Minibinder variants against a Bacillaceae cupin type-1 domain-containing protein

Target sequence: MGNPDITMYYFEQNRYIPNHPYLPALHYKRAMENKEDEMEKVFQQNNWKNTWSGGVFSYHHYHSNTHEVLGVKTGSALLQIGGEGGSKLIVKSGDVLLLPAGTGHKKLSASPEFEVIGAYPNGEDYNIKTDVEKDLDGVQEEIESAFFPAADPVYGEDGPLSKMWRQK

Starting binder sequence: MSEFQKILEKIFKKMSKEELIEILRELLSLIDPEDETEDHIEEAKDMSKEEVIRFLLIVIIYIRKEFP

Folding the sequences together gives this model.
């Protein structure tokens, strides 16, 4: 196995965007470069299912009931993760972004052809929450109950996720 | 918006990658703290020139929205 280029982002709650209390968001740089057409298949083989393709919303949102992987299939984008004032990151085709349950994310700008593949551990059905409700009642319990993946979406069971994500 | 971006892309293609990275640093400093800016610059050094151009265009689009 090569040495993947992964950046970890830890967030605390940011106003009404909860973020995850202890799991980092992970940016896998170039992890599927030149294999973008295989993203859906690879995610599904690693039990990250319920796949879709499309864009990222231009407003802050999070999924409280599941973790999420986004593979950048085409184009590039500037994303913000962790809520307003959170980290800005550039993503491009071949990159993979893992978002723990609760992690705020938003597209700030993108090339016209920007497209991601999204998937969820065990194919979990995802909710969509924003900070508009200004209410986090019950959200922490949902985040803590999210199905914990056994396998890295890119590298499988022996991949780097097992070192970076630890269930409490 | 493609016409503006196409003009910028043509201009950027005539410049060196090192020059483009310095422009990128200046633009990122408007929207990020110094440590995050430098992290992005280190990432950009490992990109091709064409990837740096795309990065520049994405950041410029965002800045135009924030600082009209």
């Amino acid at each position: 196995m090569g040495n993947p280029d992964i950046t970890m982002y830890y967030f605390e709650q940011n106003r009404y965007i909860p973020n995850h209390p202890y799991l980092p968001a992970l940016h896998y740089k170039r992890a599927m470069e030149n294999k973008e057409d295989e993203m859906e298949k690879v995610f599904q083989q690693n039990n990250w299912k319920n796949t879709w393709s499309g864009g990222v919303f231009s407003y802050h949102h999070y999924h409280s009931n599941t973790h999420e992987v986004l593979g950048v299939k085409t184009g590039s984008a500037l994303l913000q993760i962790g809520g307003e004032g959170g980290s800005k990151l550039i993503v491009k085709s071949g990159d993979v972004l893992l978002l723990p349950a609760g992690t705020g994310h938003k597209k700030l700008s993108a090339s016209p052809e920007f497209e991601v593949i999204g998937a969820y551990p065990n194919g979990e059905d995802y909710n969509i929450k924003t900070d508009v409700e200004k209410d986090l009642d019950g959200v922490q319990e949902e985040i803590e109950s999210a199905f914990f993946p056994a396998a890295d979406p890119v590298y499988g069971e022996d991949g780097p996720l097992s070192k970076m994500w630890r269930q409490k | 918006m493609s016409e503006f971006q196409k003009i910028l892309e043509k201009i950027f293609k005539k410049m060196s990658k090192e020059e483009l990275i310095e422009i990128l640093r200046e633009l990122l400093s408007l929207i990020d703290p110094e440590d995050e800016t430098e992290d992005h610059i280190e990432e950009a050094k490992d990109m091709s020139k064409e990837e740096v151009i795309r990065f520049l265009l994405i950041v410029i689009i965002y800045i135009r929205k924030e600082f009209p």

All structures and effects on binding described here were computed predictions, and none was measured in a laboratory.

1. The first candidate carried D32M, at a binder loop aspartate that formed a salt bridge with target K88. With this mutation applied, predicted binding rose sharply, and the candidate became the baseline. M32 packed against K88, while binder H40 moved its hydrogen bond from the backbone of target K88 to that of I90. Covering the lysine's hydrocarbon stem may have been worth more here than pairing with its charge.

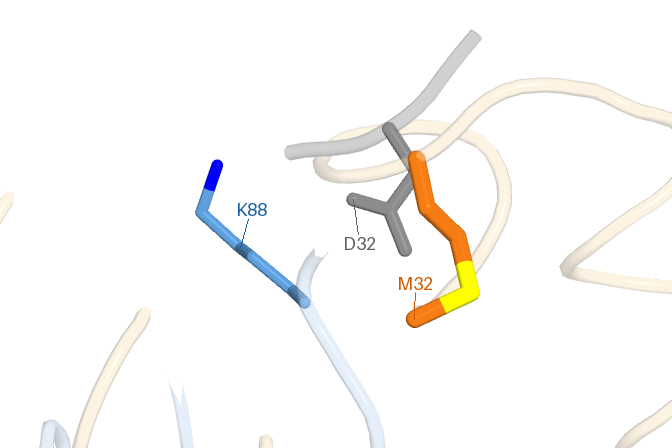
D32M beside target K88, with the old side chain in gray, the new one in orange and the target in blue. In every panel, a dashed line is a polar contact in that particular model; the text goes by what most predictions agree on, which may be fewer bonds.

2. E36V and K65G replaced binder residues that hydrogen-bonded to target S87 and the backbone of target L108, respectively. Against the target, this variant was predicted to perform worse than the baseline. V36 only grazed target Y9 and K88, and G65 made no lasting contact. Either lost bond could have mattered, and glycine may also have loosened helix 4.

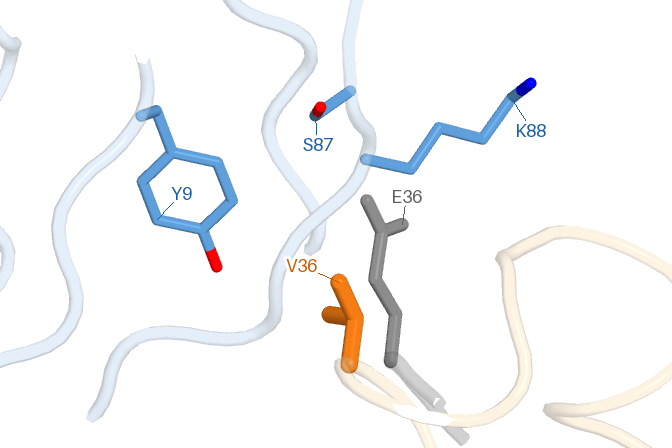
E36V with target Y9, S87 and K88.

3. Y62F removed the hydroxyl from a tyrosine in binder helix 4 that lay against target L78, K88 and L108. Versus the baseline, it bound worse in the model. F62 touched the same residues, so the contacts did not explain the drop, although the comparison suggested a role for the hydroxyl.

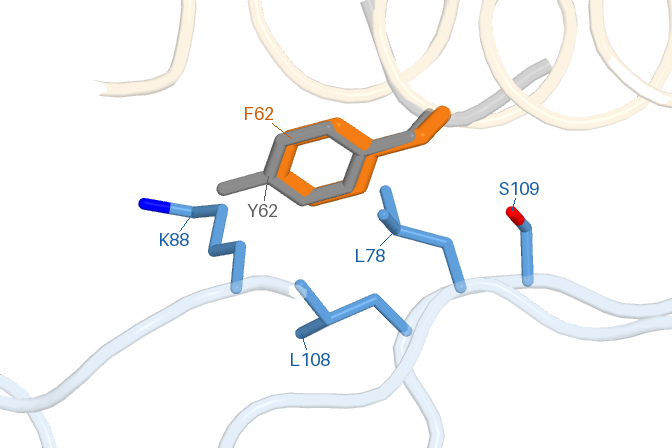
Y62F among target L78, K88, L108 and S109.

4. E51W and I58V both altered binder helix 4. E51 had formed a salt bridge with target K92 near the like-charged E33, and I58 had nestled among target S76, A77, L78, S109 and A110. When both were applied, predicted binding went down. W51 rested on K92 with no charge to pair, while V58 reached target S111 but left S76, A77 and L78. Valine seemed too short to span the two strands, though its effect was not isolated.

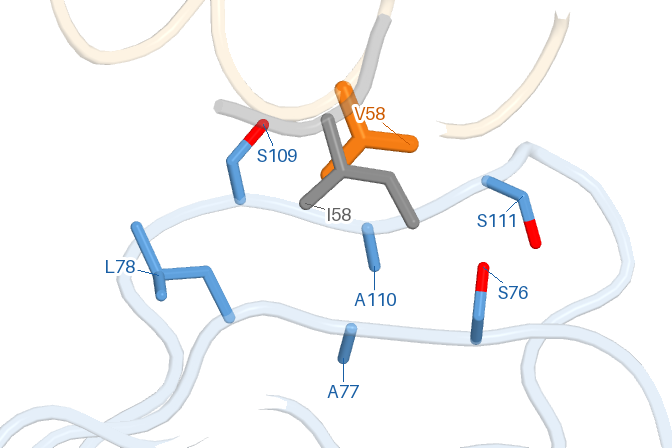
I58V with target S76, A77, L78, S109, A110 and S111.

5. I31D replaced an isoleucine in binder helix 2 that packed against target L78 and K88 and made a backbone hydrogen bond to K88. The variant's computed performance was far worse than the baseline's. D31 kept only a faint contact with K88. A short, charged side chain probably could not cover this nonpolar patch, even with a lysine nearby.

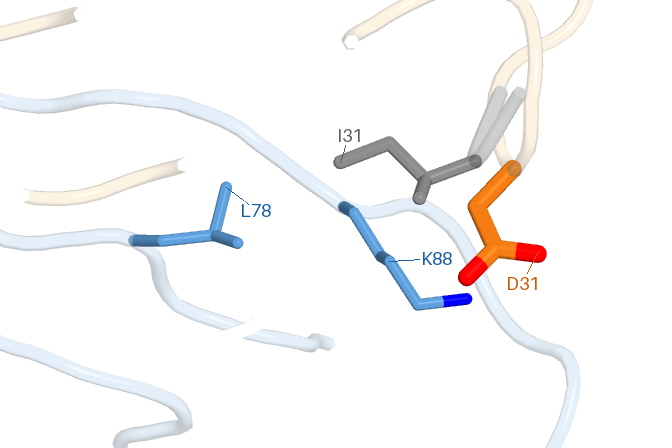
I31D beside target L78 and K88.

6. L28I and F55S changed two binder residues facing target I90: L28 in helix 2 had brushed it, and F55 in helix 4 had covered both it and target K92. Versus the baseline, the pair was predicted to bind worse. I28 now packed against I90, but S55 hardly reached it. The likely cost was the loss of hydrophobic bulk at position 55, although neither mutation was tried alone.

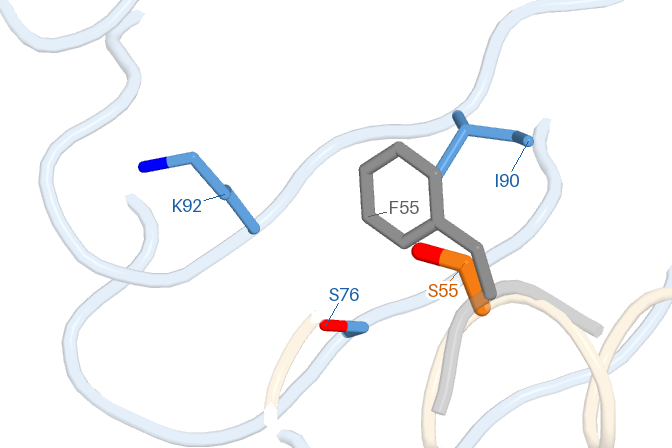
F55S with target S76, I90 and K92.

7. D39Q and H40Y were neighbors in binder helix 3. D39 had lightly touched target K29, while H40 had packed against target L89 and I90 and hydrogen-bonded to the I90 backbone. With these mutations, predicted binding stayed about flat, and the baseline was kept. Q39 had no stable partner, but Y40 preserved the packing and bond at I90. A new salt bridge from binder E43 to K29 may have offset the lost L89 contact.

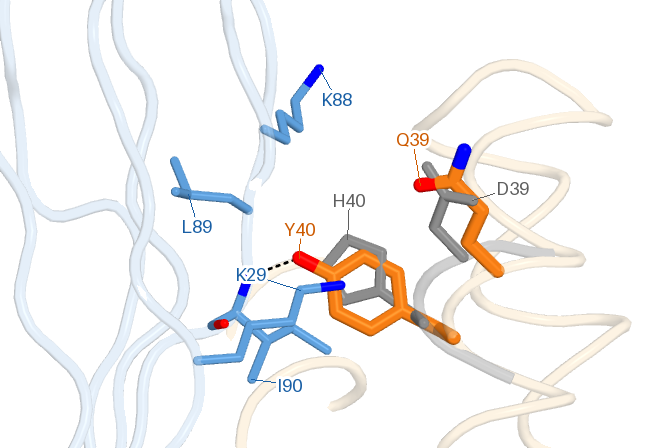
H40Y and D39Q with target K29, K88, L89 and I90.

8. I31W and E51Y placed aromatic rings where binder I31 had contacted target L78 and K88 and binder E51 had paired with target K92. Against the target, this variant fared far worse than the baseline in the prediction. The binder could not be placed reliably, so no new contacts could be assigned. Tryptophan might have been too bulky for position 31, but that remained a guess.

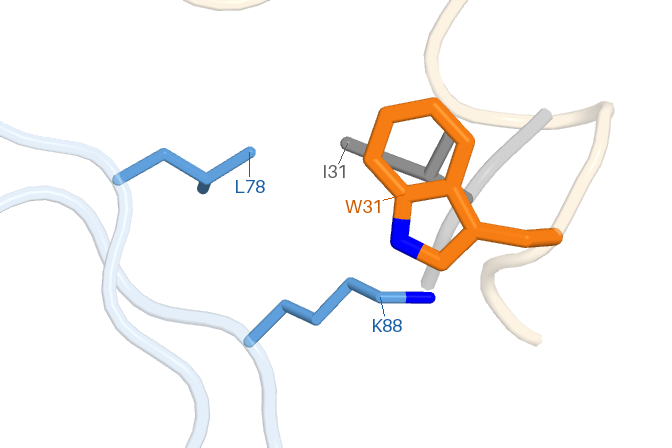
I31W with target L78 and K88.

9. M32E and F55Y changed the binder methionine lying on target K88 and the phenylalanine lying on target I90 and K92. Compared with the baseline, the candidate was expected to bind much more weakly. E32 scarcely met K88, Y55 kept only I90, and binder H40 lost its hold on target L89 and I90. This fitted the preference for methionine over an acid in candidate 1, though the added hydroxyl at position 55 could have contributed.

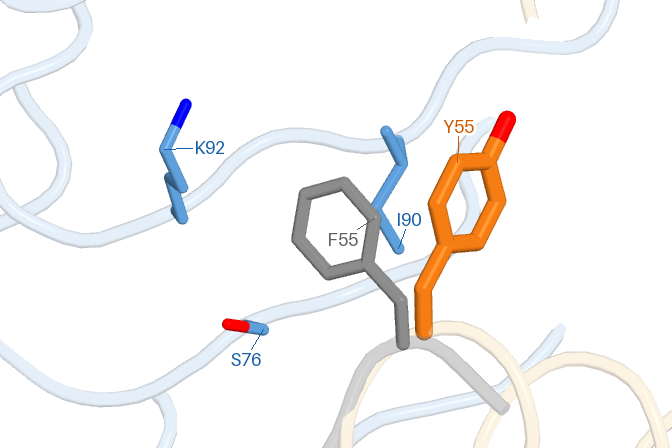
F55Y near target S76, I90 and K92.

10. E36L and E43Q removed two charges from binder helix 3, where E36 had hydrogen-bonded to target S87 and E43 had sat near the like-charged target D95. Once they were applied, predicted binding fell steeply. Neither new residue held a steady contact. Any relief of repulsion was apparently outweighed, but the local changes did not readily account for so large a drop.

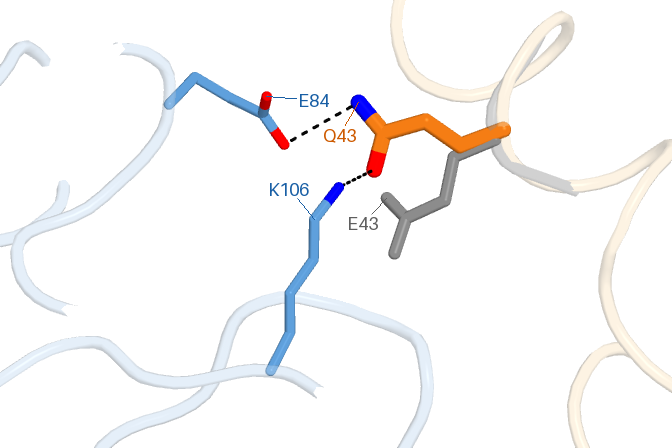
E43Q with target E84 and K106, showing the old binder laid onto the new pose.

11. M32E was next paired with H40V, altering the binder's contact with target K88 and its packing and hydrogen bonding along target L89 and I90. In the model, this variant performed far worse than the baseline. E32 and V40 only skimmed K88 and I90, respectively. Weakening two adjacent holds on one target strand probably caused the loss, with each mutation's share unresolved.

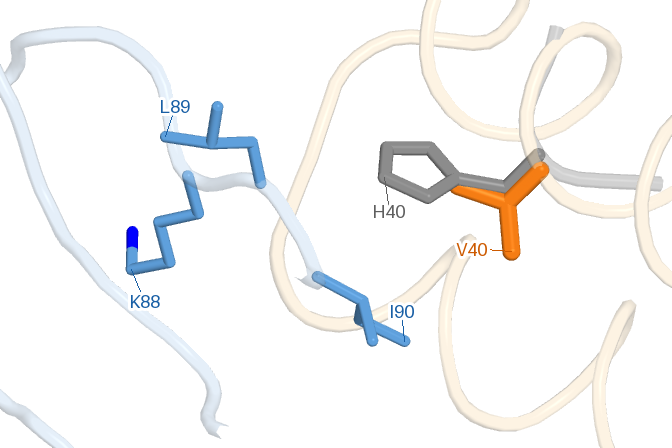
H40V beside target K88, L89 and I90.

12. E36L and D46W, both in binder helix 3, replaced the glutamate bonded to target S87 and an aspartate at the edge of target R30. Versus the baseline, predicted binding was much weaker. L36 packed against target Y9, while W46 remained marginal at R30. The tryptophan may have added exposed hydrophobic surface for little return. Both candidates containing E36L fell heavily, casting suspicion on leucine without isolating it.

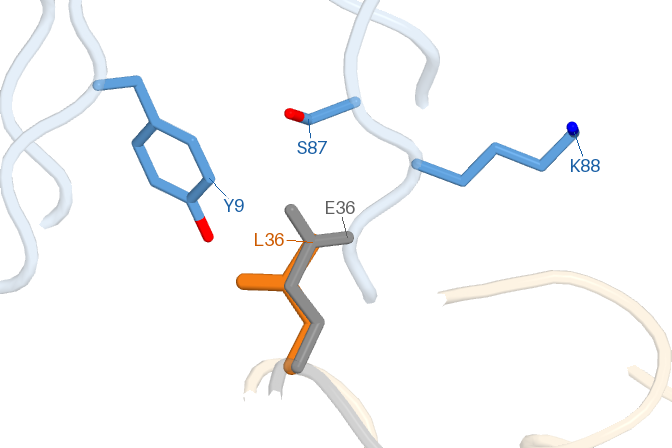
E36L with target Y9, S87 and K88.

13. E43D shortened the binder glutamate near target D95, and I61E replaced a helix 4 isoleucine resting on target S109. With both applied, predicted binding went up, and this became the baseline. D43 packed against target K29 and formed a salt bridge with it, despite lying near the acidic target D5, while E61 made little contact with S109. The new charge pair was a plausible source of the gain, though a polar residue at position 61 may also have helped.

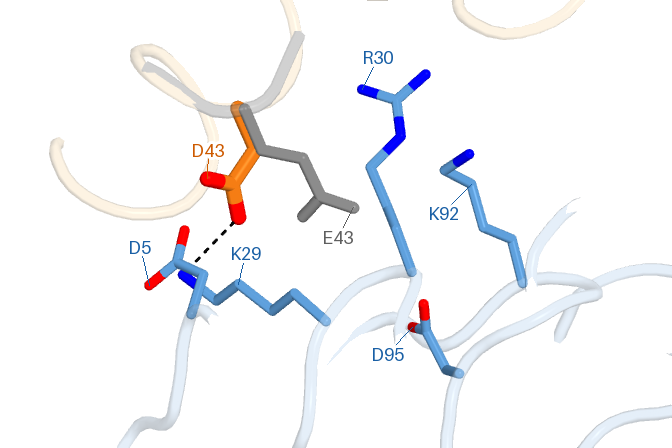
E43D among target D5, K29, R30, K92 and D95.

14. M47Y changed a binder loop methionine that just reached target R30 and K92, and F55I changed the ring covering target I90 and K92. Against the target, the variant was predicted to outperform the baseline, and both mutations were carried forward. Y47 packed against R30 and K92, and I55 retained I90. Binder R54 also gained a salt bridge to target E113, and binder I58 reached target S111. The tyrosine may have covered the long basic side chains while the smaller isoleucine let helix 4 settle.

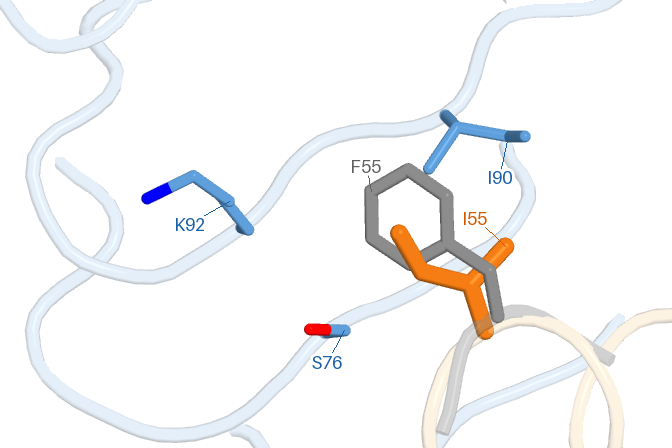
F55I with target S76, I90 and K92.

15. D39W and Y62T replaced a binder aspartate that by now formed a salt bridge with target K29 and the tyrosine on target L78, K88 and L108. Relative to the baseline, the pair bound worse in the model. W39 traded K29 for packing against target T7 and Y9, while T62 hydrogen-bonded to target S109 but lost K88. Binder I58 also lost its backbone bond to S109. The new contacts apparently did not repay the missing charge pair and tyrosine ring.

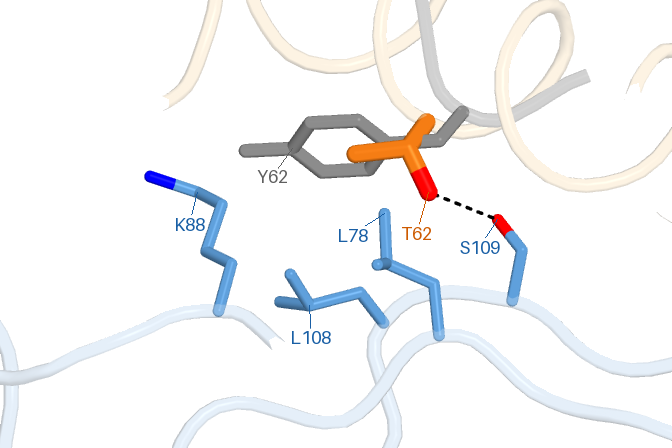
Y62T among target L78, K88, L108 and S109.

16. H40Y was tried alone, at the binder histidine that lay along target L89 and I90 and bonded to the I90 backbone. With this mutation, computed binding declined. Y40 kept only the I90 packing, and the salt bridge from binder D39 to target K29 disappeared. In candidate 7, tyrosine had kept the backbone bond and there had been no D39 bridge to lose, which might explain the different outcomes.

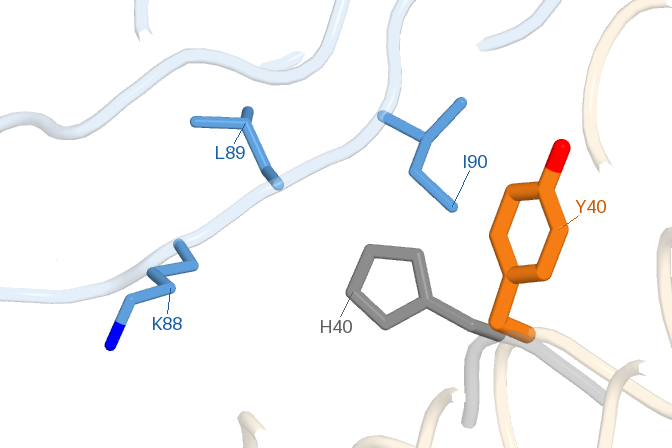
H40Y beside target K88, L89 and I90.

17. E36V and Y47M changed a binder glutamate now only loosely touching target S87 and K88, and the loop tyrosine on target R30 and K92. The variant's predicted performance fell below the baseline's. V36 grazed K88, and M47 held K92 but not R30. This was consistent with a useful role for the ring at position 47, although E36V had also been part of the weaker candidate 2.

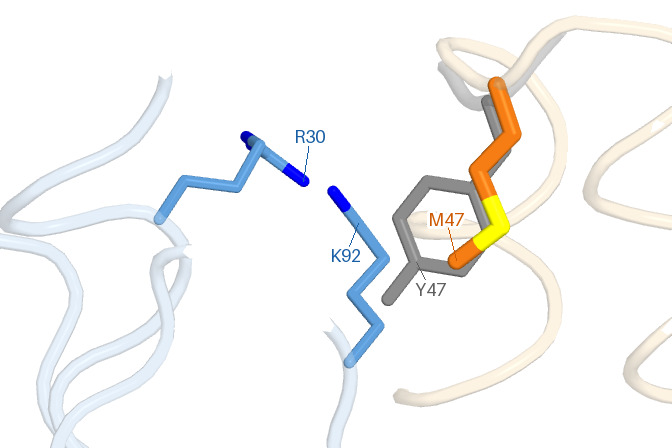
Y47M with target R30 and K92.

18. E36Q and H40N put amides in place of the binder glutamate near target S87 and K88 and the histidine on target L89 and I90. Versus the baseline, the candidate was predicted to bind about equally well, and it was not adopted. Q36 packed against S87 and hydrogen-bonded to the K88 backbone, while N40 bonded to the backbones of K88 and I90. These gains may have been cancelled as binder I31 lost its packing on target L78 and K88.

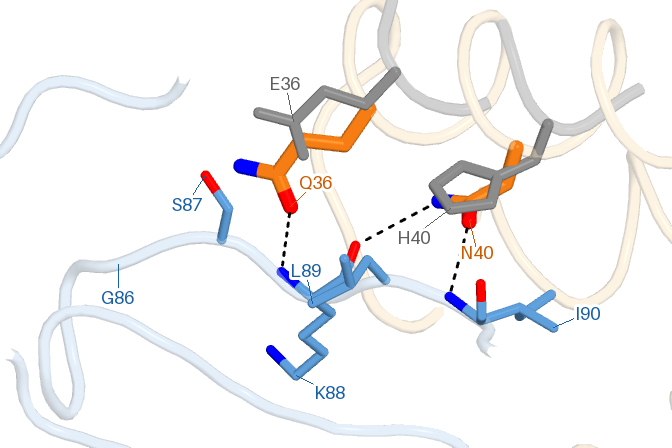
H40N and E36Q along target G86, S87, K88, L89 and I90.

The best design overall was candidate 14, which carried D32M, E43D, M47Y, F55I and I61E. It was predicted to bind far better than the starting binder, and its interface was modelled with confidence.

Final binder sequence: MSEFQKILEKIFKKMSKEELIEILRELLSLIMPEDETEDHIEDAKDYSKEEVIRILLIVIEYIRKEFP

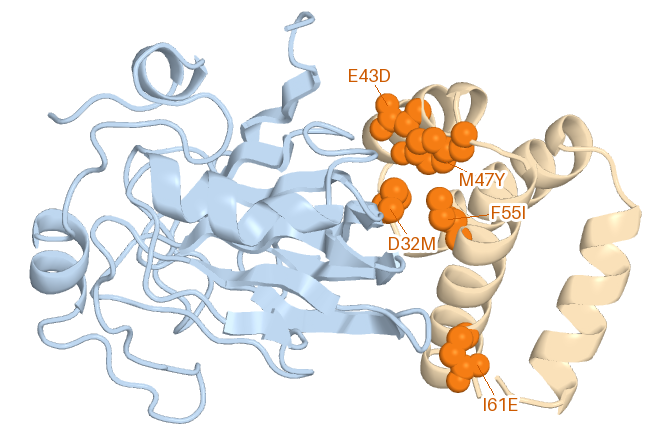
The whole final complex, with the target in pale blue, the binder in pale orange and side chains that differ from the start as orange spheres.

For this target, the predictions favored nonpolar cover over the exposed strands around L78, I90 and the stem of K88. On the binder, that meant isoleucine at 31, methionine at 32 and tyrosine at 62 around target K88, with L28 and I55 over target I90. Binder I58 spanned the target segments S76 to L78 and S109 to S111. Position 40 suited a side chain able to hydrogen-bond to the target backbone, either histidine or, alongside Q36, asparagine.

Around that core, the favored design paired binder D39 and D43 with target K29, binder E51 with target K92 and binder R54 with target E113, and laid binder Y47 across target R30 and K92. Single mutations argued against aspartate at 31, phenylalanine at 62 and, in the final setting, tyrosine at 40. Paired mutations suggested, less firmly, avoiding tryptophan at 31, glutamate at 32, valine or leucine at 36, aromatic rings at 51, serine at 55, and valine at 40 or 58.